Researcher: The target is a class II aldolase, or possibly one domain of it: MLETICETLVDAYKRNWITSRDGNVSIRHHDRDHFYITPSGVRKQTLQPDQFKKIKLLESSWEELEYTDISRSLKPSGEIPLHYGLQKKMGQHSNEVRVVVHLHPTYCIAAMHAGIDLSTISESFPELNRYTRVAPNVLDVEPISQQLADQCHANLQLDDKGFIGYDIVGIKGHGVVAIDVTPWRAYEHIERLEHICKIVLASGKNSK

The starting design is a 66-residue minibinder: SRKEYLYELYYRMVKMARKFSGGSSRKFKENVEYYYEKGRRYLLDKEEFDKYFEEFVKENPSLFDN

This is the structural model for those sequences.
């Protein structure tokens, strides 16, 4: 699973959806009291599985756990409050894996900058709704904050039982967050939305 | 309990399916299928998920009426 996350980050880098040290991904198994997250300050296009940070879920906080000798000298992603908030609330009777992918895809960000709420795109592209349900944009939130995590949590309709009503949410001025049960499924929500945002912007239907 | 957990999950699935249907029974059925498959994907015990969903529908038929 961590190797697969690394593969998605190579692809995201090649598409310019991140710069080398951007982007962050976490993964949790339901029956674990911990999750794995990408480190900060590391080139994501060459990231290795043994560089991931292991994070213990506490009731109201988190703490770093030992994983490998290599990861010991690294710091977790600065977006860890976002990932903690989204990984903490899993279904207590569930045995699934949860992957959270946060990237900076160009056309999604451009569409939001132009005033488009990404949740409305499916009205013109109903085929998107077969595969990807887009939450309303998160607006006016400080990056790398508990407020950002709380707003993403609320907009995705993640409840205290681990239900998730949407697959992806845009953060205006920042990026997108996608959630699914494998790295590629979560990544592909971003890929689908990015492709449609490109079509929308290329069609000249920008808001004025 | 696990049944209570699954019943709350099914209720949330139906609410979201209604939200996306715009009053269309065809869209509602498609949306129930989408959220059913999503919920099933997140749970490893598919047989249990399917069994309790059948019970839920029988006990709450009005949630699935137009």
């Amino acid at each position: 699973m961590l190797e697969t996350i690394c593969e998605t980050l190579v692809d995201a880098y090649k598409r310019n959806w991140i710069t080398s040290r951007d982007g962050n991904v976490s993964i949790r198994h339901h029956d674990r009291d911990h999750f794995y997250i990408t480190p900060s300050g590391v080139r994501k296009q060459t990231l290795q599985p043994d560089q991931f940070k292991k994070i213990k879920l506490l009731e109201s906080s988190w703490e770093e756990l030992e994983y490998t000798d290599i990861s010991r000298s690294l710091k977790p992603s600065g977006e860890i409050p976002l990932h903690y908030g989204l990984q903490k609330k899993m279904g207590q009777h569930s045995n699934e894996v949860r992957v959270v992918v946060h990237l900076h895809p160009t056309y999604c960000i451009a569409a939001m900058h132009a005033g488009i709420d990404l949740s409305t795109i499916s009205e013109s592209f109903p085929e998107l709704n077969r595969y990807t349900r887009v939450a309303p944009n998160v607006l006016d939130v400080e990056p790398i904050s508990q407020q950002l995590a709380d707003q993403c949590h609320a907009n995705l309709q993640l409840d205290d039982k681990g239900f998730i009503g949407y697959d992806i949410v845009g953060i205006k001025g920042h990026g997108v967050v996608a959630i699914d049960v494998t790295p590629w499924r979560a990544y592909e929500h971003i890929e689908r939305l990015e492709h449609i945002c490109k079509i929308v912007l290329a069609s000249g239907k920008n808001s004025k | 309990s696990r049944k209570e957990y699954l019943y709350e999950l099914y209720y949330r699935m139906v609410k979201m399916a209604r939200k996306f249907s715009g009053g269309s029974s065809r869209k509602f059925k498609e949306n129930v299928e989408y959220y059913y498959e999503k919920g099933r994907r997140y749970l490893l015990d598919k047989e249990e998920f399917d069994k309790y969903f059948e019970e839920f529908v029988k006990e709450n038929p009005s949630l699935f009426d137009n």

Modeller: The structures and binding effects here are all model predictions, so experiments might show something different.

Researcher: In the binder's first helix, Tyr5 lies against the target's Gly91, His93 and Lys161, hydrogen-bonding to the Lys161 backbone. In its second, Asn31 hydrogen-bonds to the target's Arg133. With Tyr5Phe and Asn31Asp, would binding suffer?

Modeller: No, it is predicted to hold about steady, so the starting design stays the baseline. Phe5 gives up the hydrogen bond but keeps a ring against His93 and Lys161, while Asp31 forms a salt bridge with Arg133. Losses and gains may cancel.

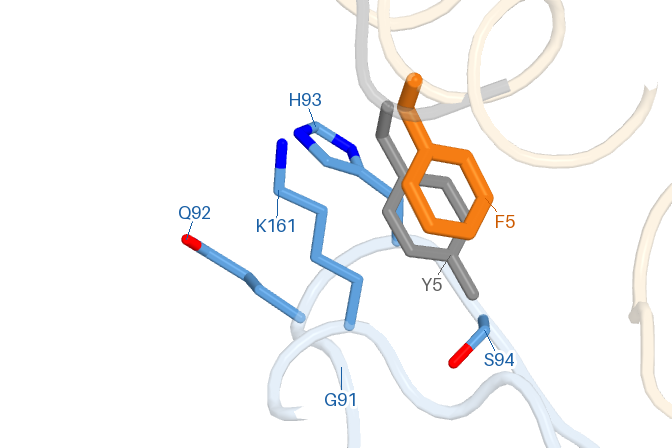
Tyr5Phe beside target Gly91, His93 and Lys161, with the old side chain gray, the new one orange and target residues blue. Each close-up shows one of several predicted models, with close polar atoms joined by dashes; some don't hold up in repeat predictions, and the text doesn't count them.

Researcher: Arg2, in the first helix, rests on the target's His93 and bonds to its backbone. Tyr35, in the second, does the same with the target's Gly165. If I introduce Arg2Lys and Tyr35Pro, does binding go down?

Modeller: Yes, predicted binding drops sharply, with no reliable placement for the binder. Proline removes the ring and tends to break helices, making it the likelier culprit, though Lys2 may contribute.

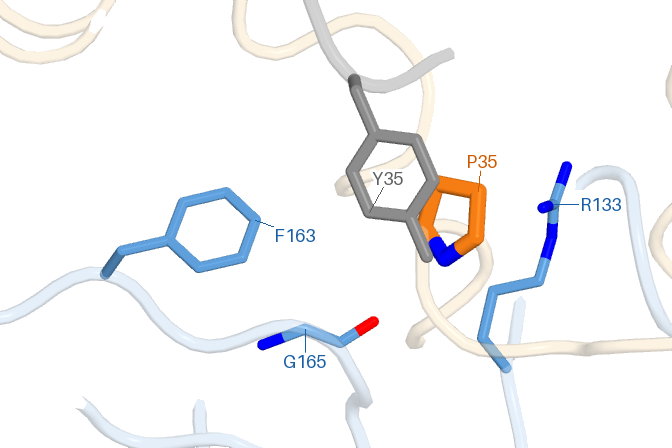
Tyr35Pro laid onto the earlier design's pose, near target Phe163 and Gly165.

Researcher: Tyr34, in the second helix, leans on the target's Arg130 and Arg133 and hydrogen-bonds to Asp167. Summarise the consequence of Arg2Ser with Tyr34Leu.

Modeller: Greatly reduced binding is predicted, and the pose is uncertain. Leucine cannot supply tyrosine's hydrogen bond, and serine probably falls short of the target's His93. Either loss could matter.

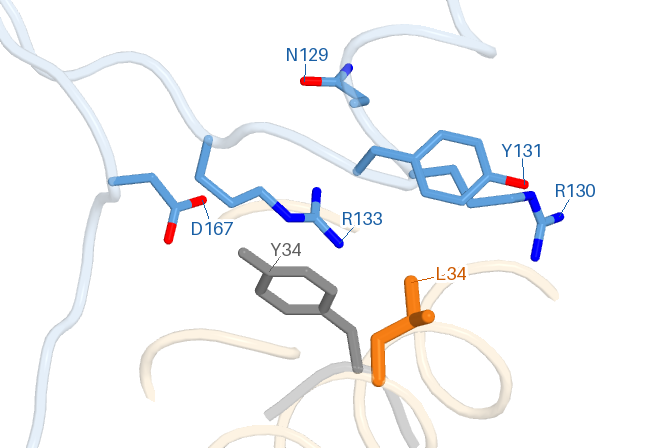
Tyr34Leu near target Arg130, Arg133 and Asp167.

Researcher: Leu9, in the first helix, touches the target's Phe163. Tyr42, in the second, sits among the target's Glu96, Ile164, Asp180 and Val181. Were the binder to carry Leu9Ile and Tyr42Trp, how would it fare?

Modeller: Likely on par with the baseline, which stays. Ile9 keeps Phe163 and adds the target's Lys161. Trp42 also reaches the target's Arg98 and Ile179 but lacks the backbone bond to Glu96. There seems to be room for a larger ring, without a net reward.

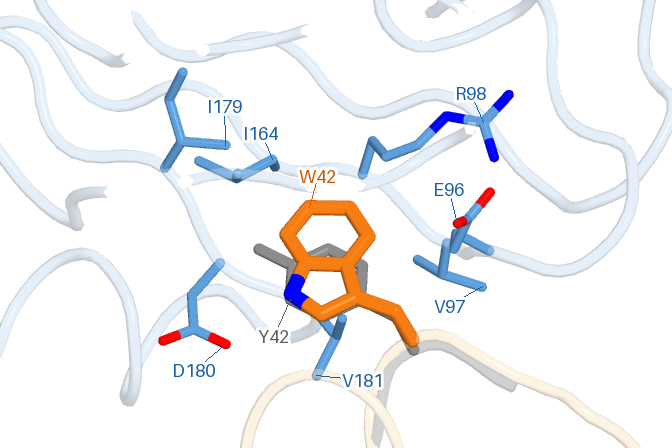
Tyr42Trp among target Glu96, Arg98, Ile164, Ile179, Asp180 and Val181.

Researcher: Lys38, in the second helix, forms a salt bridge with the target's Asp167, and Tyr5 still covers the target's His93. Classify the effect of Tyr5Ser with Lys38Leu.

Modeller: Predicted binding is greatly decreased, and no trustworthy pose emerges. Losing an aromatic surface and a charge pair together may leave both helices poorly anchored.

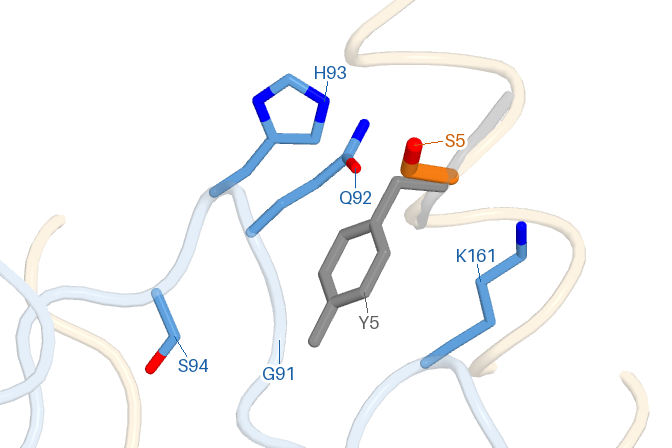
Tyr5Ser laid onto the earlier design's pose, near target Gly91, His93 and Lys161.

Researcher: Arg12, in the first helix, pairs with the target's Asp159 and lies on Phe163. Leu44, in the loop after the second helix, touches the target's Asn95. With Arg12Lys and Leu44Gly, would binding suffer?

Modeller: No, predicted binding actually improves, and this becomes the baseline. Lys12 keeps the salt bridge and Phe163, while Gly44 only grazes the target. The binder's Glu8 now pairs with the target's Lys161, and Lys38 bonds to the target's Ile164 backbone, though the binder's Arg2 and Met16 lose some contact. The helices may settle more favorably, but neither swap can take sole credit.

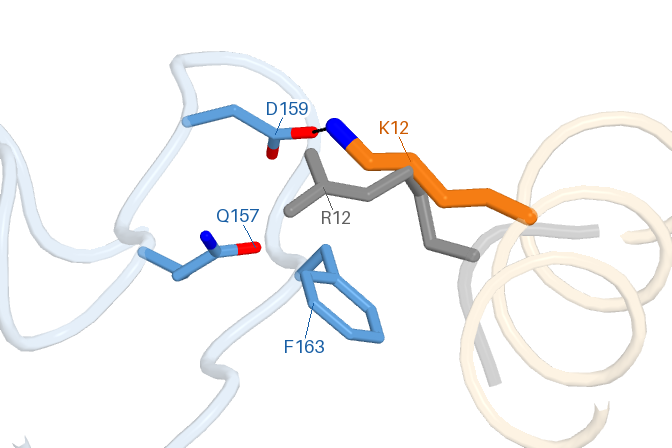
Arg12Lys near target Gln157, Asp159 and Phe163.

Researcher: Tyr35 now lies on the target's Phe163 and Gly165. Lys38 bonds to the target's Ile164 and Tyr166 backbones as well as Asp167. If I introduce Tyr35Ile and Lys38Arg, does binding go down?

Modeller: Yes, it drops steeply in the prediction, with no dependable pose. Arginine keeps the charge, so that alone cannot sustain this pair of swaps. Its broader tip may fit badly, or isoleucine may fail to replace the ring and its bond to Gly165.

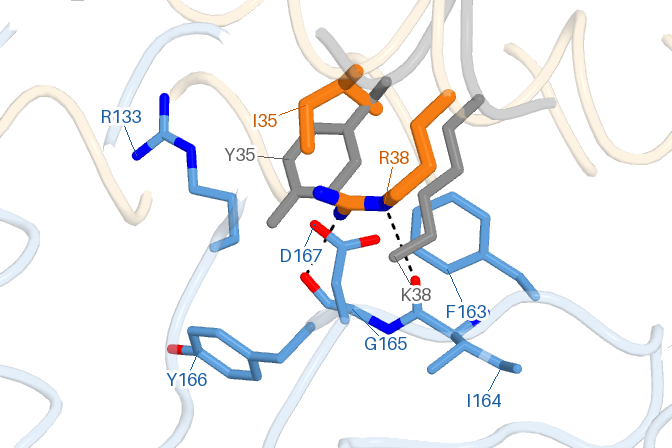
Lys38Arg and Tyr35Ile near target Phe163, Ile164, Gly165, Tyr166 and Asp167.

Researcher: Tyr5 contacts the target's His93 and Lys161, while Glu30, in the second helix, just brushes the target's Arg133. Summarise the consequence of Tyr5Asp with Glu30Tyr.

Modeller: Reduced binding is predicted. Tyr30 gains contact and a backbone bond with the target's Arg130, but Asp5 loses His93 and the bond to Lys161. Lys38's backbone bonds and the binder's Arg41 salt bridge to target Asp180 also go. Those losses seem to outweigh the gains.

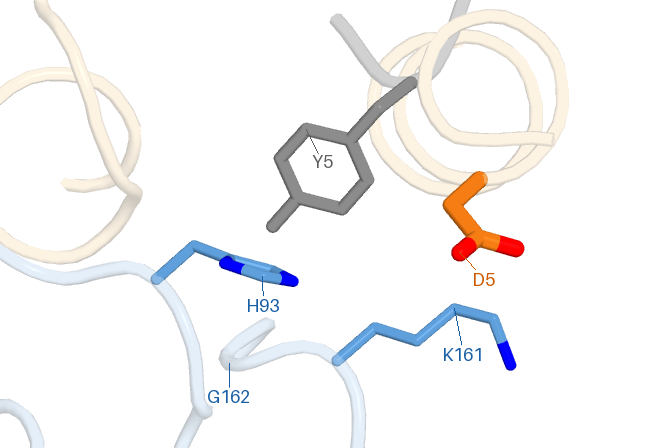
Tyr5Asp near target His93 and Lys161.

Researcher: Arg2 now only skims the target's His93. Tyr42 contacts the target's Arg98, Ile164, Asp180 and Val181, with backbone-mediated bonds to Ser94 and Arg98. How would Arg2Glu with Tyr42Phe fare?

Modeller: Likely worse than the baseline. Glu2 finds no lasting partner. Phe42 keeps most of its neighbors but loses Arg98 and the hydrogen bonds, and Lys38's backbone bonds disappear. A thinner polar network may be responsible, through either swap.

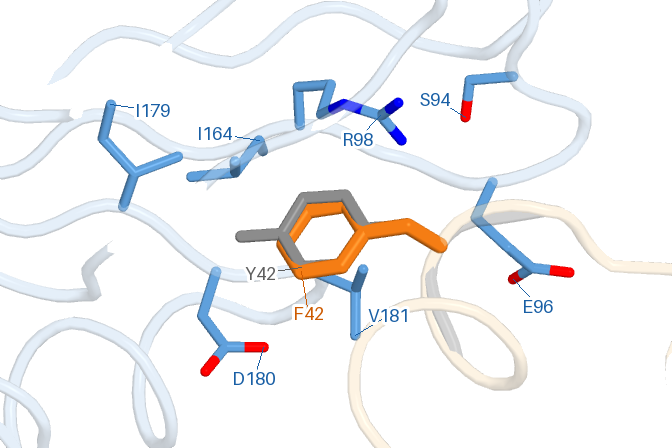
Tyr42Phe near target Ser94, Arg98, Ile164, Asp180 and Val181.

Researcher: Lys12 pairs with the target's Asp159, and Asn31 bonds to the target's Arg133. Classify the effect of Lys12Arg with Asn31Ile.

Modeller: Decreased, by prediction. Arg12 makes the same contacts as lysine, whereas Ile31 cannot hydrogen-bond and hardly meets Arg133. That suggests position 31 needs a polar group, although undoing Arg12Lys may also cost something.

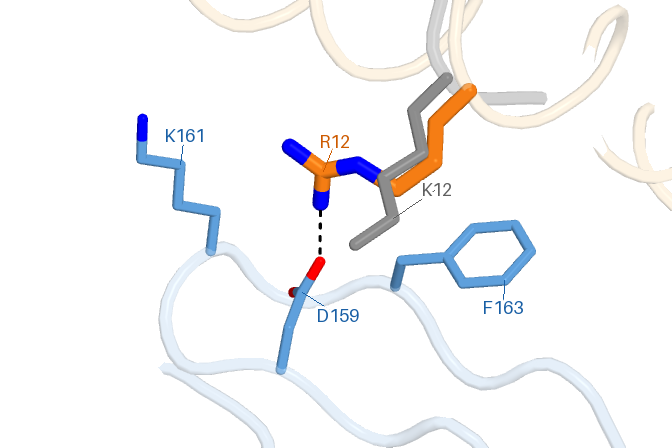
Lys12Arg near target Asp159 and Phe163.

Researcher: Lys38 holds the target's Asp167 and nearby backbone, and Leu43, ending the second helix, rests on the target's His93. With Lys38Val and Leu43Gln, would binding suffer?

Modeller: Yes, predicted binding suffers badly. Val38 makes no stable contact, and Gln43 only brushes the target's Ser94 and Asn95. Short, uncharged valine cannot replace lysine's bonds, which is probably much of the loss.

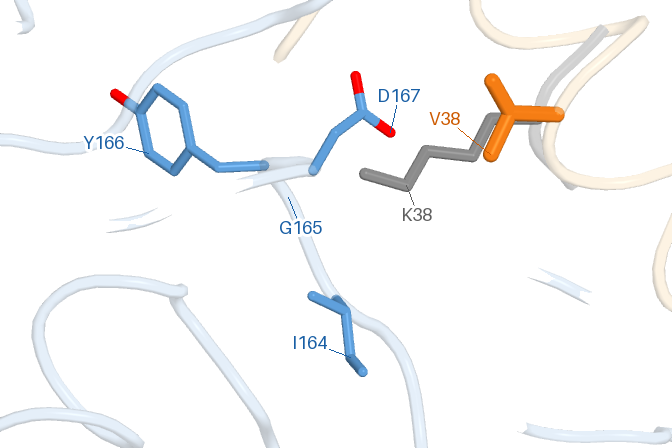
Lys38Val near target Ile164, Tyr166 and Asp167.

Researcher: Arg2 is marginal at the target's His93, while Lys12 engages the target's Asp159 and Phe163. If I introduce Arg2Ser and Lys12Glu, does binding go down?

Modeller: Yes, a large drop is predicted. Neither new residue holds on to the target, and Lys38 loses its bond to the target's Ile164. Glu12 brings a negative charge toward Asp159, so repulsion plausibly replaces attraction.

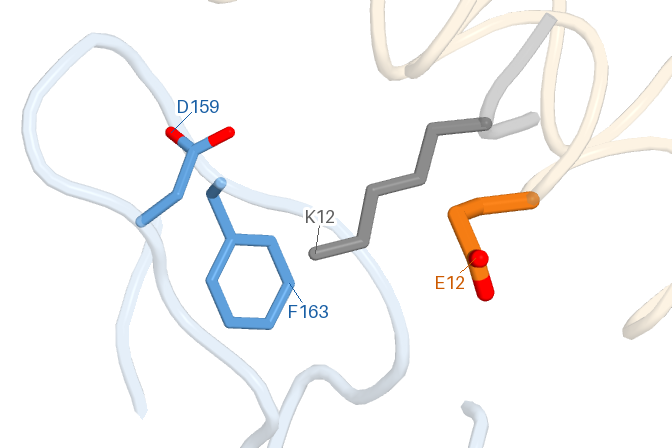
Lys12Glu near target Asp159 and Phe163.

Researcher: Arg41, in the second helix, pairs with the target's Asp180 and lies against Val181 and the similarly charged Arg185. Lys38 pairs with the target's Asp167. Summarise the consequence of Lys38Tyr with Arg41Glu.

Modeller: Predicted binding is much reduced, with no convincing pose. Glutamate might suit Arg185, but the swaps remove the positive partners of both aspartates, which likely matters more.

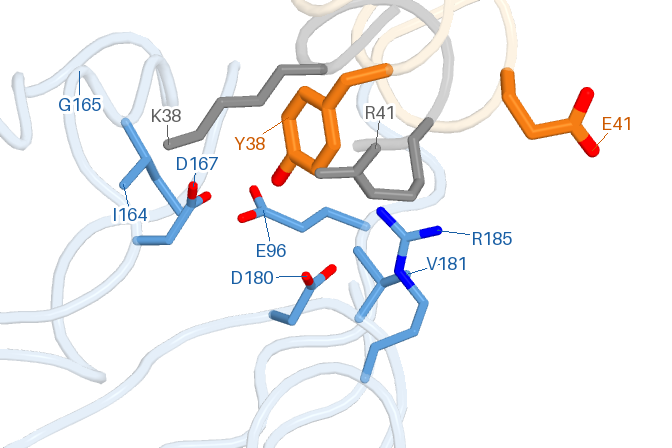
Lys38Tyr and Arg41Glu near target Asp167, Asp180, Val181 and Arg185.

Researcher: Tyr5 bonds to the target's Lys161 backbone, and Gly44 scarcely reaches the target's Asn95 and Glu96. How would Tyr5Phe with Gly44Leu fare?

Modeller: Likely worse than the baseline. Phe5 loses the bond and Leu44 regains Asn95, while Lys38 loses its backbone bonds and Tyr35 leaves the target's Phe163. Tyr5Phe was tolerated earlier alongside Asn31Asp, hinting that glycine helps the second helix settle, but this doesn't prove it.

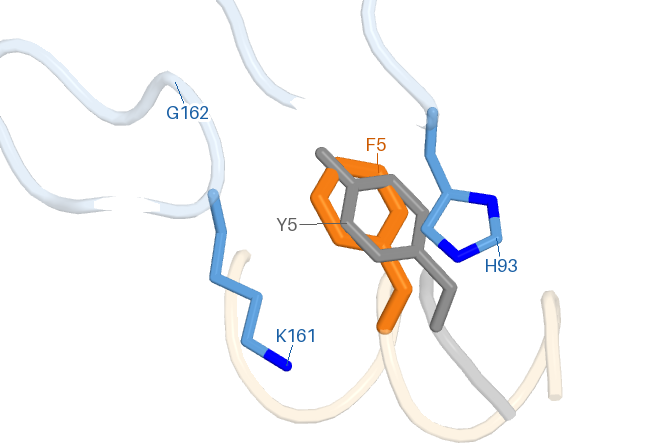
Tyr5Phe near target His93 and Lys161.

Researcher: Tyr35 covers the target's Phe163 and Gly165, and Arg41 meets the target's Asp180, Val181 and Arg185. Classify the effect of Tyr35Trp with Arg41Lys.

Modeller: Decreased, according to the prediction. Trp35 keeps tyrosine's contacts, and Lys41 keeps the salt bridge. Lys41 no longer rests on Arg185, and Lys38 loses its bond to the target's Ile164, but Tyr42 gains backbone bonds. The contacts don't clearly explain the decline.

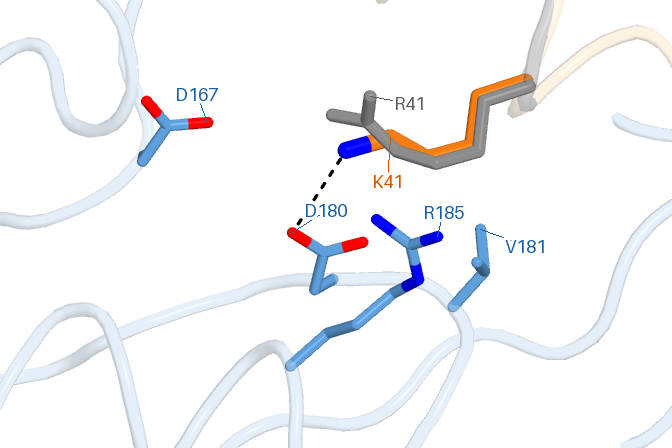
Arg41Lys near target Asp180, Val181 and Arg185.

Researcher: Phe20, in the first helix, lies against the target's Tyr166, and Leu43 against the target's His93. With Phe20Gln and Leu43Tyr, would binding suffer?

Modeller: No, predicted binding improves, and this becomes the baseline. Gln20 hydrogen-bonds to the target's Arg133 and Tyr166. Tyr43 rests on the target's Ser94 and bonds backbone to backbone with Asn95, while the binder's Arg2 returns to His93. Both sites offer polar partners, which may favor these side chains, though their shares can't be separated.

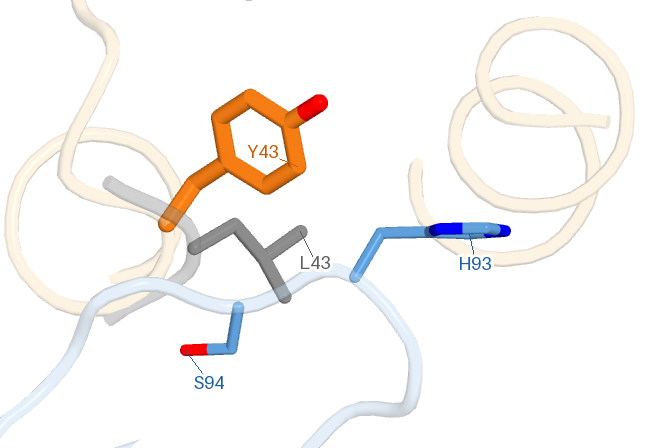
Leu43Tyr near target His93 and Ser94.

Researcher: Which design is best overall?

Modeller: That last variant, carrying Arg12Lys, Phe20Gln, Leu43Tyr and Leu44Gly. It is predicted to bind far better than the start, with a confidently modelled interface: SRKEYLYELYYKMVKMARKQSGGSSRKFKENVEYYYEKGRRYYGDKEEFDKYFEEFVKENPSLFDN

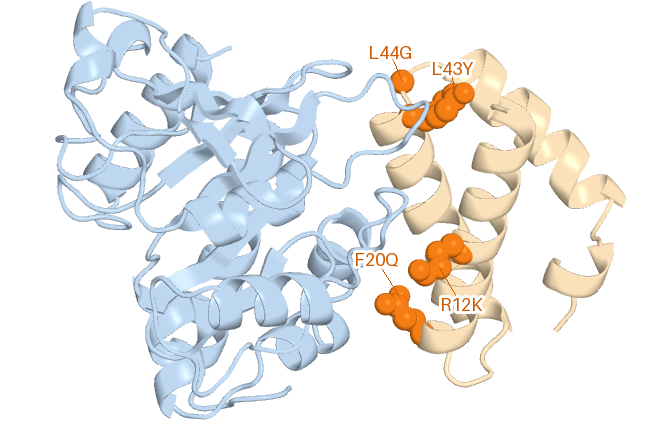
The final complex, with the target pale blue, the binder pale orange and side chains that differ from the start as orange spheres.

Researcher: What does this target want from a binder?

Modeller: Swaps came in pairs, so individual preferences are inferences. The predictions favor positive side chains facing the target's aspartates: Lys12 at Asp159, Lys38 at Asp167 and Arg41 at Asp180. Every variant replacing Lys38 does far worse, even with arginine.

They also favor tyrosines at binder positions 5, 34, 35 and 42, combining broad contact with hydrogen bonds. The binder's Leu9 and Met16 help cover the target's Phe163, and polar residues at 20 and 31 suit the target's Arg133. Tyr43 and Gly44 are favored where the second helix ends, and Arg2 is safest kept.

Avoid reversing the charge at 12 or 41, trading the rings at 5, 34 or 35 for nonaromatic side chains, and putting proline in the second helix.